The binder covered a mostly helical surface of a bacterial GatB/YqeY domain-containing protein, where basic and acidic side chains surround a small nonpolar patch.

Target sequence: MNLKEKINNDLKEAMKSGDKIRLNTVRSIRALILEFEKSGANKELSPEDEVKLLTSAAKKRKDSIEQFRNAGRMDLVEQEEAELKVLLEYLPKQMTEEEIKTEVQKIIAETGAMGKEDFSKVMPAAMKLLKGKADGNLVRKVVESLLS

Starting binder: SVRRILRRVRRALADLRRSEDRPSRRVVLDAFAAARSAMRELGPFVGEELEEDYQEVLRLLSRARQGGNPGSYLKEALQLLERMLR

Modelled complex:
């Protein structure tokens, strides 16, 4: 079941249950899918597009949470955090730090990376491989740690 | 309730109108809060008839987060939400 099908089904279920936070979150994801499809003629979401769309939406909400928290607006923080939690349910399970280390060590071995000067080689490869599977800040932390 | 949310939307609109081109941070954040509350209340009632209006509110709020003129986007979003809440 692709993201569009799951979102359409979950929209119906959220309307029945009266879960307003889930309903609004699911509807916001549906709007992003519809915008993606309109941006390219007859374009369908690939699994990679689904992850990119959800990851970008999560980042925007995290940025808003920081802005609202810095302004002392915990009412807005609560709303964004509740919706972010629902949004993250649609992302594939994220890798642990140990899983990321294993994959980055493989990349380091394959590229022959030796230290910090190879960061510009390793980091893009790691981000490309692990996109949607791991938190980008955590990947960067691991790459920096392993190349230090 | 719908009545309290509608009052909050109308108050946020009035504050934005008084601020014209340079609303304070407090006015902007209150407008976001009012819009978010209205969207949560409307969500169960948005069918085919209101879906385009709801999507437009989402677009306006996204632009308000990004842009150098959040007041005008928030004003338009709240005007749509006010009509939808009626």
């Amino acid at each position: 079941m692709n993201l569009k099908e799951k979102i359409n089904n979950d929209l119906k279920e959220a309307m029945k249950s009266g879960d307003k936070i889930r309903l609004n979150t699911v509807r916001s994801i549906r709007a992003l899918i519809l915008e993606f499809e309109k941006s390219g003629a007859n374009k369908e979401l690939s699994p990679e597009d689904e992850v990119k769309l959800l990851t970008s939406a999560a980042k925007k909400r995290k940025d808003s949470i920081e802005q609202f928290r810095n302004a002392g607006r915990m009412d807005l923080v609560e709303q964004e955090e509740a919706e972010l939690k629902v949004l993250l349910e649609y992302l594939p399970k994220q890798m642990t730090e140990e899983e990321i280390k294993t994959e980055v060590q493989k990349i380091i071995a394959e590229t022959g990376a030796m230290g910090k000067e190879d960061f510009s080689k390793v980091m893009p490869a790691a981000m490309k491989l692990l996109k949607g599977k791991a938190d980008g800040n955590l990947v960067r932390k691991v790459v920096e740690s392993l190349l230090s | 309730s719908v009545r309290r949310i509608l009052r909050r939307v109308r108050r946020a609109l009035a504050d934005l109108r008084r601020s014209e081109d340079r609303p304070s941070r407090r006015v902007v954040l209150d407008a976001f809060a009012a819009a978010r509350s209205a969207m949560r209340e409307l969500g169960p009632f948005v069918g085919e008839e209101l879906e385009e209006d709801y999507q437009e509110v989402l677009r306006l709020l996204s632009r308000a987060r990004q842009g150098g003129n959040p007041g005008s986007y928030l004003k338009e979003a709240l005007q749509l939400l006010e009509r939808m809440l009626r």

All structures and outcomes were predictions, with no affinity measurement behind them. Each design was made from, and compared with, the best binder so far, called the template. Substitutions always refer to the binder.

Design 1 introduced L58V and S62E into helix 3 of the starting binder. L58 had rested against target S28 and A31, while S62 had no stable partner. Predicted binding was stronger, and this design became the template. V58 kept the leucine's contacts, and E62 formed a salt bridge with target R61. The new charge pair was a plausible source of the gain, although it was not tested alone.

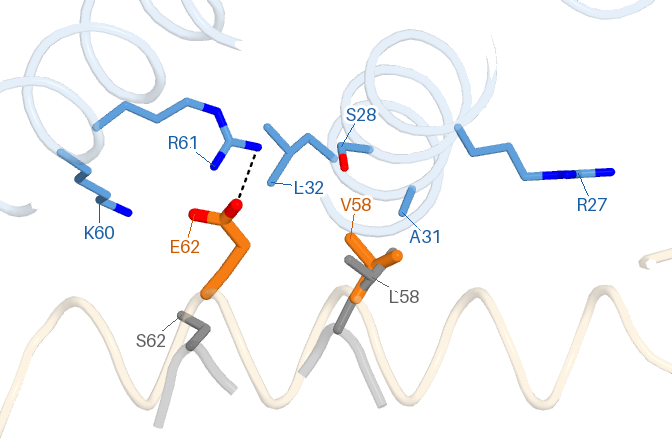
L58V and S62E near target S28, A31 and R61, with old side chains gray, new ones orange and target residues blue. In every panel, a dashed line is a polar contact in that particular model; the description keeps to bonds found in a majority of the models.

Design 2 combined R25H and R36H in helix 2 with R65A in helix 3. R25 had hydrogen-bonded to the backbone of target Q67, R36 had paired with target E80 and E83, and R65 also with E80. The change was computed to be strongly unfavorable. No reliable binding position emerged, possibly because the acidic pair E80 and E83 had lost its arginine partners.

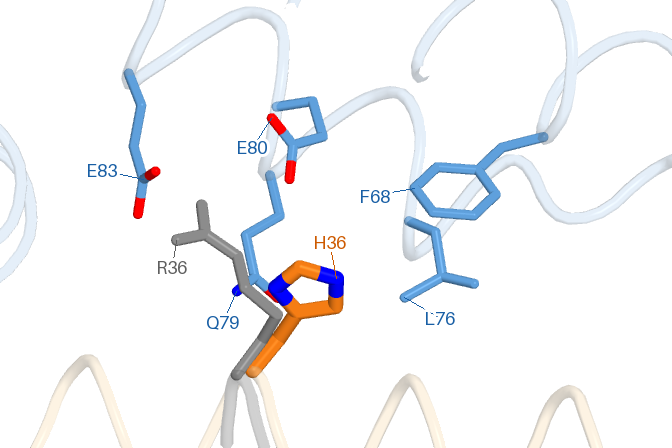
R36H with target F68, L76, Q79, E80 and E83.

Design 3 carried S37T in helix 2, V46D in the following loop and Y54L in helix 3. S37 had no lasting contact, V46 grazed target M15 and R27, and Y54 lay against target R27 while hydrogen-bonding to N24. Predicted binding was essentially unchanged, and the template was kept. D46 and L54 found no partners, and T37 only brushed target L76. The binder shifted, however, and a new salt bridge from its R40 to target E80 may have helped offset the losses.

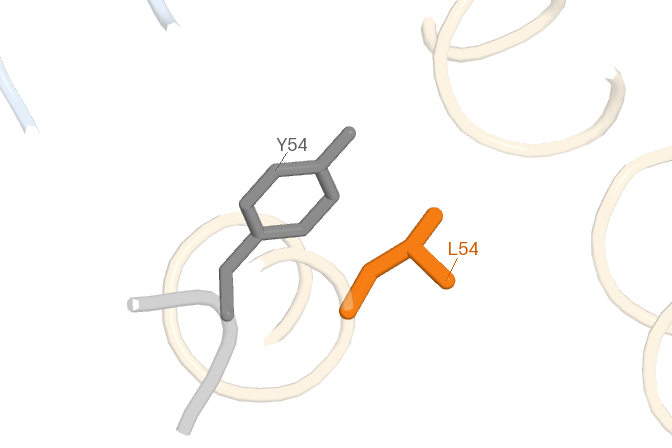
Y54L, with the old binder overlaid on the new pose and no target residue near enough to draw.

Design 4 paired A33M in helix 2 with Q66E in helix 3. A33 had touched target L76, and Q66 target K60. The modelled interaction stayed about as strong, so neither substitution was retained. M33 extended across target D75, L76 and Q79, and E66 formed a salt bridge with K60. These added contacts did not explain the lack of improvement.

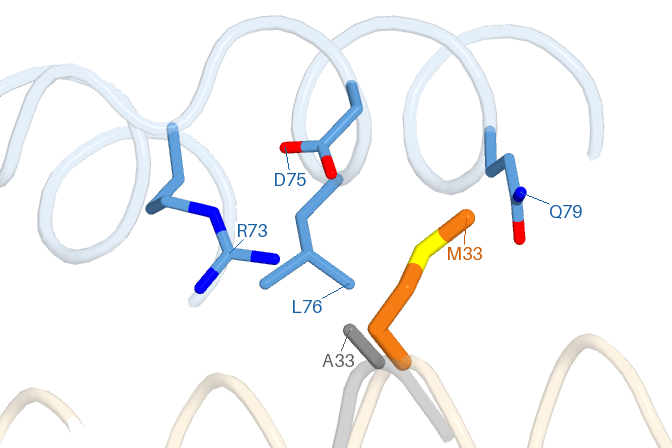
A33M with target R73, D75, L76 and Q79.

Design 5 made the substitutions D30R in helix 2 and R65Y. D30 had been paired with target R73, and R65 with target E80, though it also lay near the like-charged R61. The combination was predicted to weaken binding. R30 of the binder had no steady partner, while Y65 settled against target K60 and S64 and hydrogen-bonded to the K60 backbone. These contacts apparently did not make up for the lost salt bridges.

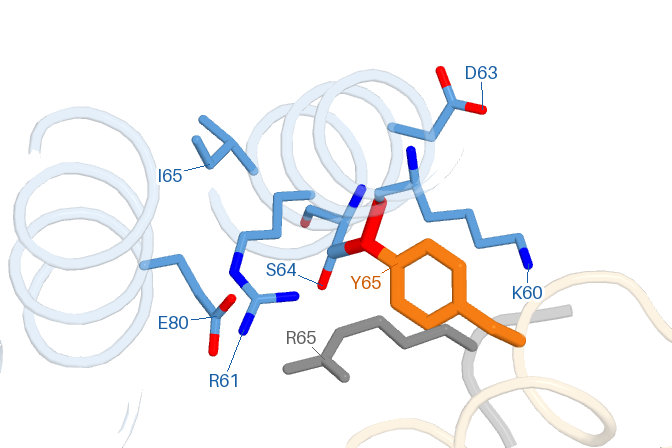
R65Y with target K60, R61, S64 and E80.

Design 6 brought together R36E, R40H and E51K. In helix 2, R36 had bridged target E80 and E83, and R40 had skimmed target K20, N24 and Q79. In helix 3, E51 had bridged target R27 and R30. Predicted binding was much weaker, and the complex could not be modelled with confidence. Repulsion was a likely cause, since the charge reversals would set an acid against acids and a base against bases.

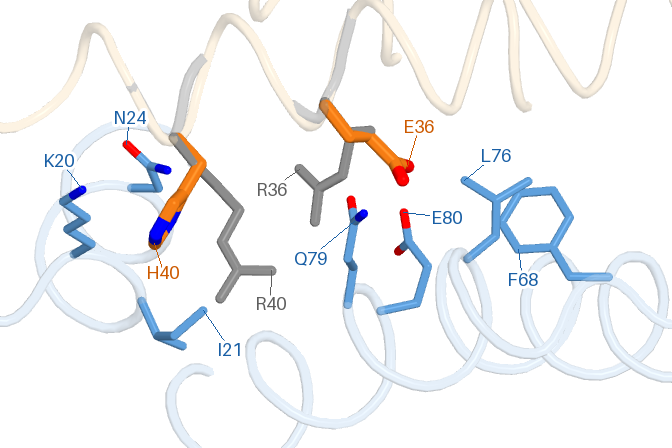
R40H and R36E overlaid on the template's pose, with target K20, N24, Q79 and E80.

Design 7 joined L29E in helix 2 with Q66E. L29 had nestled against target F68, R73 and L76, and Q66 against target K60. This design was expected to reduce affinity. The binder docked differently, with E29 out of contact and E66 now beside F68 and L76, paired with R73. A carboxylate was probably a poor replacement for leucine on this nonpolar patch.

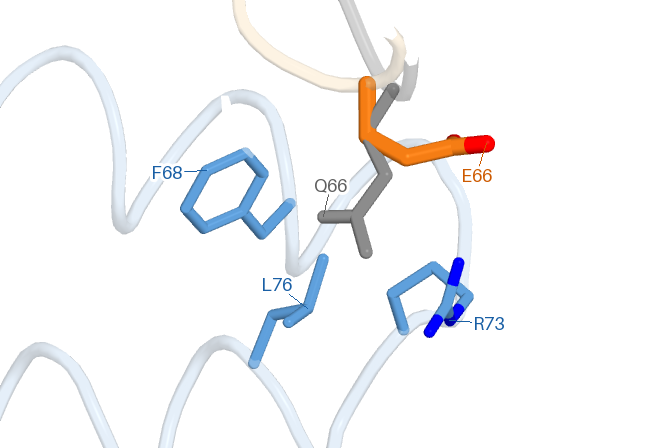
Q66E with target F68, R73 and L76, the old binder overlaid on the new pose.

Design 8 combined L29E with G43Y, late in helix 2, and E51D. L29 had covered the patch around target F68, the G43 backbone had hydrogen-bonded to target R27, and E51 had paired with R27 and R30 of the target. The modelled interaction became far weaker. No dependable pose was found, so the cause was uncertain. Charge on the patch, bulk in place of glycine and the shorter reach of aspartate could each have contributed.

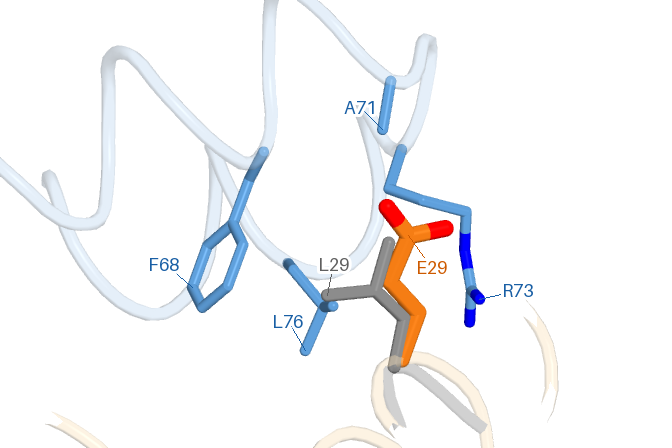
L29E overlaid on the template's pose, with target F68, A71, R73 and L76.

Design 9 carried A33M, R36Y and the loop substitution G68K. A33 had touched only target L76, R36 had contacted target Q79 and bridged E80 and E83, and G68 had no stable partner. The set was predicted to strengthen binding greatly, and it became the new template. In a shifted pose, M33 spread over target F68, A71, R73 and L76. Y36 lay across F68, L76 and Q79 and hydrogen-bonded to E80, including its backbone, while K68 stayed free. Binder R40 now paired with target E83, and binder R59 with target E35. Fuller burial of the nonpolar patch was the likely benefit. Since A33M had brought no gain in design 4, the methionine may have needed the tyrosine beside it, but no substitution was isolated.

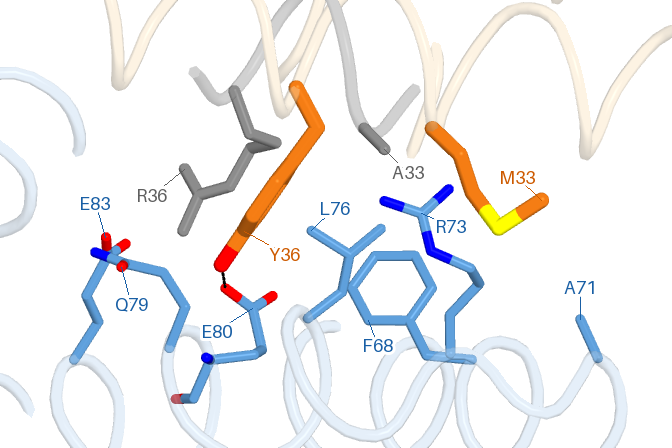
R36Y and A33M with target F68, A71, R73, L76, Q79 and E80.

Design 10 introduced R40M and E62H. R40 had lain against target Q79 and paired with E83. E62 had touched target L32, hydrogen-bonded to S28 and paired with R61. Predicted binding was much weaker. M40 still met Q79 and H62 still met L32, but their polar interactions were gone, suggesting that packing alone was insufficient at one or both sites.

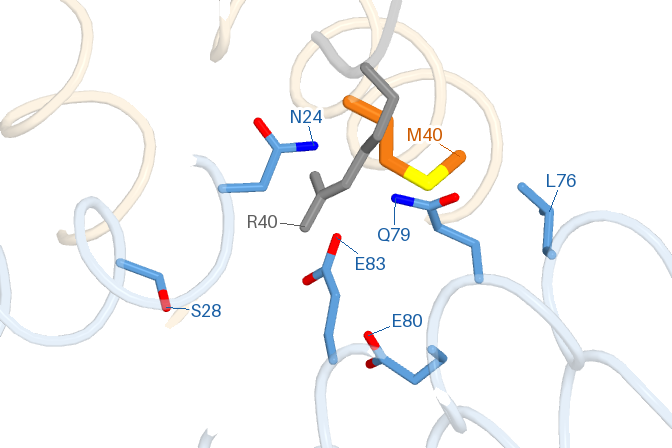
R40M with target L76, Q79, E80 and E83.

Design 11 combined L29A and R65Q. In this template L29 leaned on target Q67, while R65 ran along target K60 and R61, hydrogen-bonded to S64 and paired with E80. The pair was computed to be highly unfavorable. Neither new residue held a contact, and binder F32 and M33 lost part of their hold on the patch. The shorter side chains may have left this end of the interface poorly anchored.

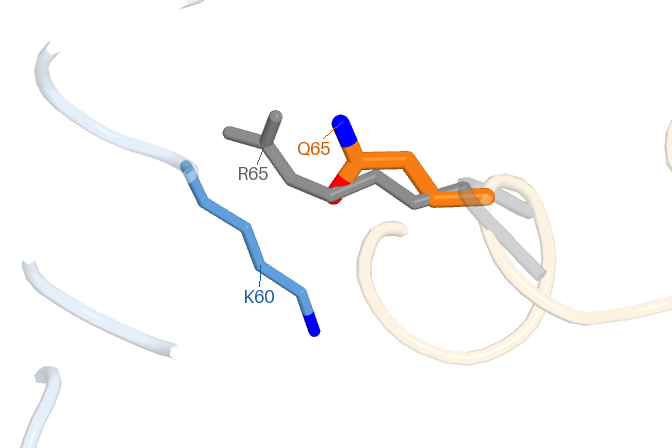
R65Q with target K60, the old binder overlaid on the new pose.

Design 12 made the substitutions L29Y, P44W and V46K. L29 had touched target Q67, P44 at the end of helix 2 had touched target K20, and V46 had no persistent contact. These changes were expected to reduce affinity sharply. The prediction gave no trustworthy pose. The large rings may have crowded the interface, or the lysine may have been repelled by the basic surface around target K20 and R27.

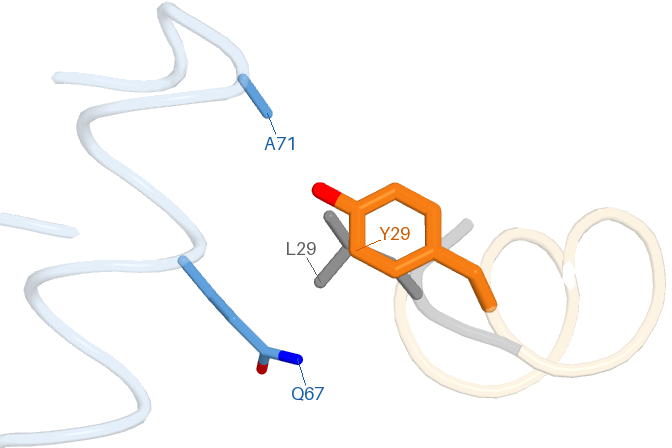
L29Y with target Q67 and A71.

Design 13 paired R40Q with E62I, replacing the residues that formed salt bridges with target E83 and R61, respectively. The modelled interaction weakened greatly. Q40 hydrogen-bonded to target Q79 and I62 rested on target A31 and L32, but binder Y36 slipped off target L76 and Q79. As in design 10, neutral side chains seemed unable to replace these charge pairs.

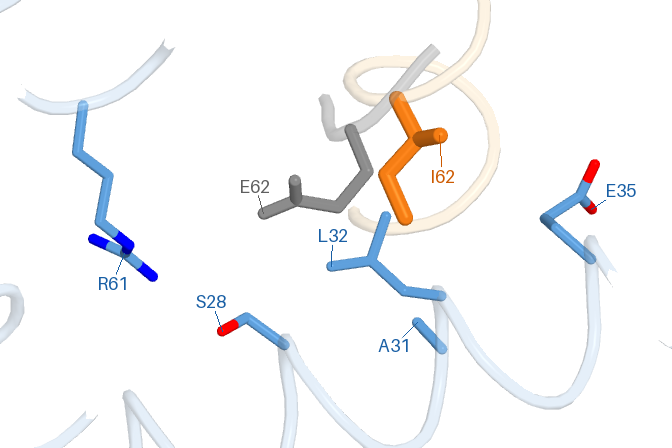
E62I with target S28, A31, L32 and R61.

Design 14 carried M33R and Q66W. M33 had covered target F68, A71, R73 and L76, whereas Q66 only grazed target K60. Predicted binding was far weaker. R33 paired with target D75 but sat near the like-charged R73, and W66 contacted target L32 and K60. The binder shifted, and its Y36 left target F68. Uncovering the nonpolar patch probably cost more than the new contacts returned.

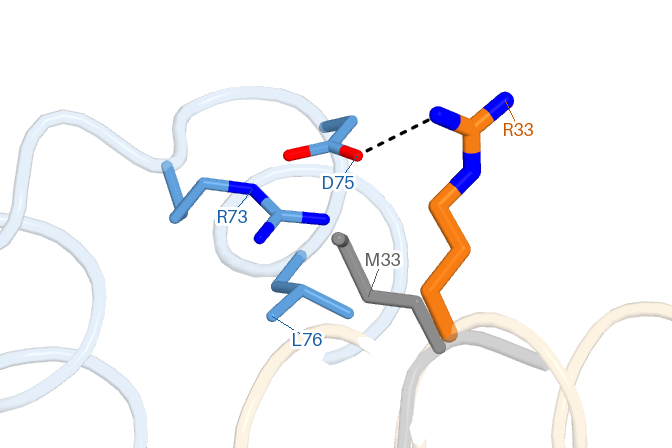
M33R with target R73, D75 and L76, the old binder overlaid on the new pose.

Design 15 introduced R8D in helix 1 and G43D. R8 had been close to the like-charged target R73, and G43 had lightly touched target R27. The substitutions were predicted to weaken binding substantially. D8 made no contact, while D43 hydrogen-bonded to target N24 and paired with R27, so the local chemistry did not account for the result. The cost may have arisen elsewhere, as binder F32 lost target F68 and binder Y36 lost target L76 and Q79.

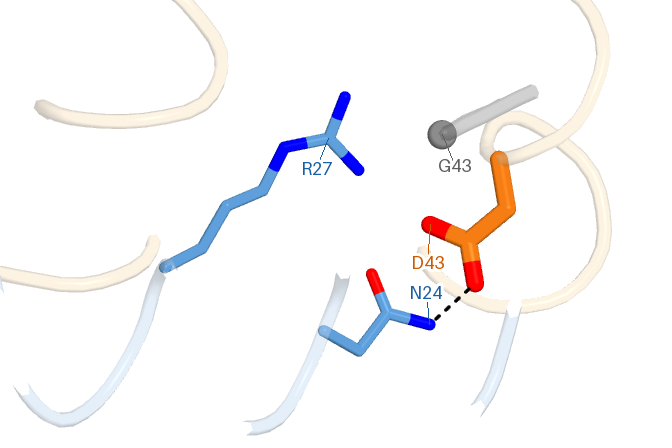
G43D with target N24 and R27.

Design 16 combined R40Q and Q66E. R40 had contacted target Q79 and paired with E83, and Q66 had been at the edge of target K60. The change was computed to be unfavorable. Q40 hydrogen-bonded to target K20, N24, Q79 and E83, while E66 remained peripheral. Because Q66E had been tolerated in design 4, the lost salt bridge was the likelier cause, though that comparison involved an earlier template.

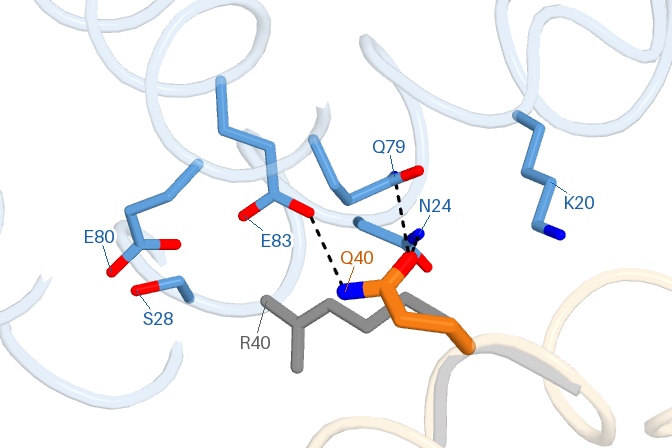
R40Q with target K20, N24, Q79 and E83.

Design 17 carried F32I in helix 2, Y36F and E62M. F32 had lain against target F68, Y36 had covered the patch and hydrogen-bonded to target E80, and E62 had engaged target S28, L32 and R61. The modelled interaction was much weaker. I32 still touched F68, and F36, lacking the hydroxyl, touched F68 and E80 without hydrogen bonding. M62 met target L32 and E35, and binder R40 lost its pairing with target E83. The missing polar interactions were a plausible explanation, but their separate costs were unresolved.

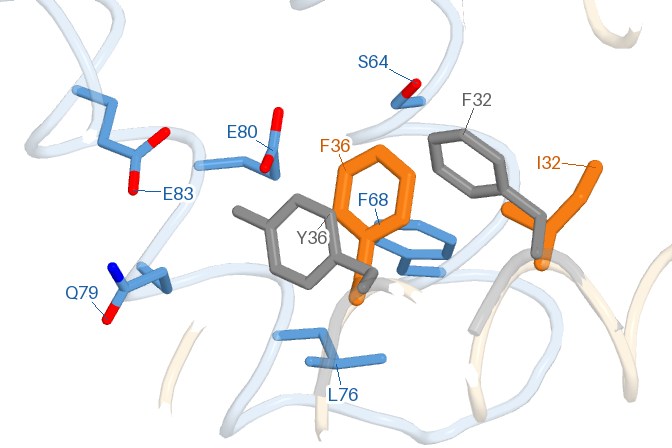
Y36F and F32I with target F68, L76, Q79 and E80.

Design 18 made the substitutions P44Q, V58G and R59H. P44 had touched target K20, V58 had skirted target R27, S28 and A31, and R59 in helix 3 had paired with target E35. This set was expected to reduce affinity. Q44 hydrogen-bonded to K20 and H59 to E35, but G58 made no contact, and binder E62 lost its links to target S28 and R61. Trading a salt bridge for a hydrogen bond, together with placing a flexible glycine in the helix, may have loosened helix 3 from the target.

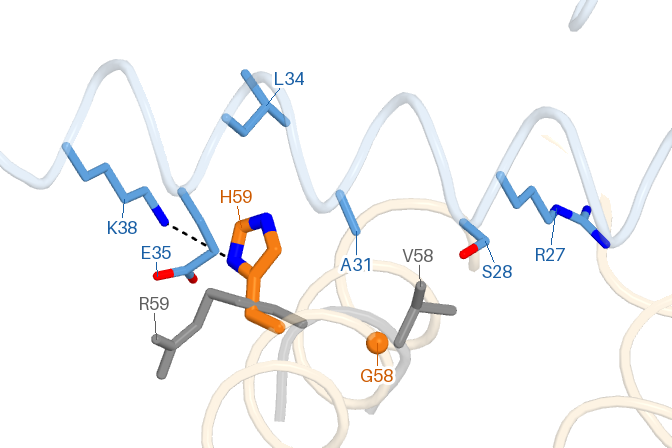
R59H and V58G with target R27, S28, A31 and E35.

The best binder overall was design 9, which carried L58V, S62E, A33M, R36Y and G68K. Its interface was modelled with confidence, and its predicted binding was far stronger than that of the starting binder.

Final binder: SVRRILRRVRRALADLRRSEDRPSRRVVLDAFMAAYSAMRELGPFVGEELEEDYQEVVRLLERARQGKNPGSYLKEALQLLERMLR

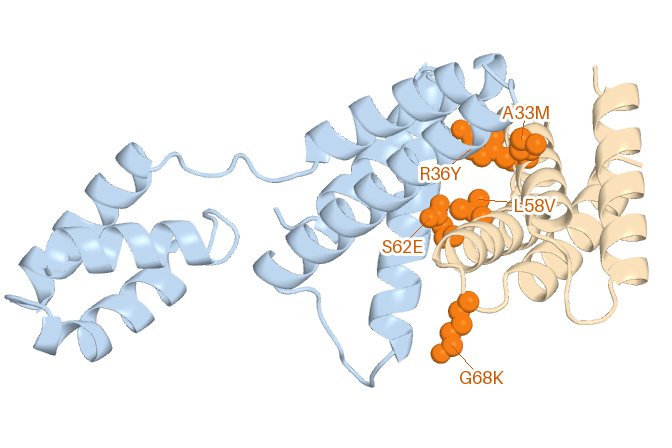
The final complex, with the target pale blue, the binder pale orange and side chains that differ from the start shown as orange spheres.

The predictions favored a binder that covered the target's F68 and L76 patch with large, uncharged side chains from helix 2: phenylalanine at 32, methionine at 33 and tyrosine at 36, whose hydroxyl could also engage target E80. Leucine at 29 bordered this core, and every design that replaced it fared worse. Around the core, the favored arrangement was one of complementary charges, with binder R40 facing target E83, R65 facing E80, R59 and R63 facing E35, E62 facing R61 and E51 facing R27.

Because substitutions were always made in groups, the requirement at any one position remained an inference. The predictions nonetheless argued against charge at binder positions 29 and 33, against neutralizing 40, 62 or 65, against reversing the charge at 51, and against replacing the glycine at 43 with tyrosine or aspartate. New peripheral salt bridges or hydrogen bonds did not improve predicted binding when coverage of the nonpolar patch was lost.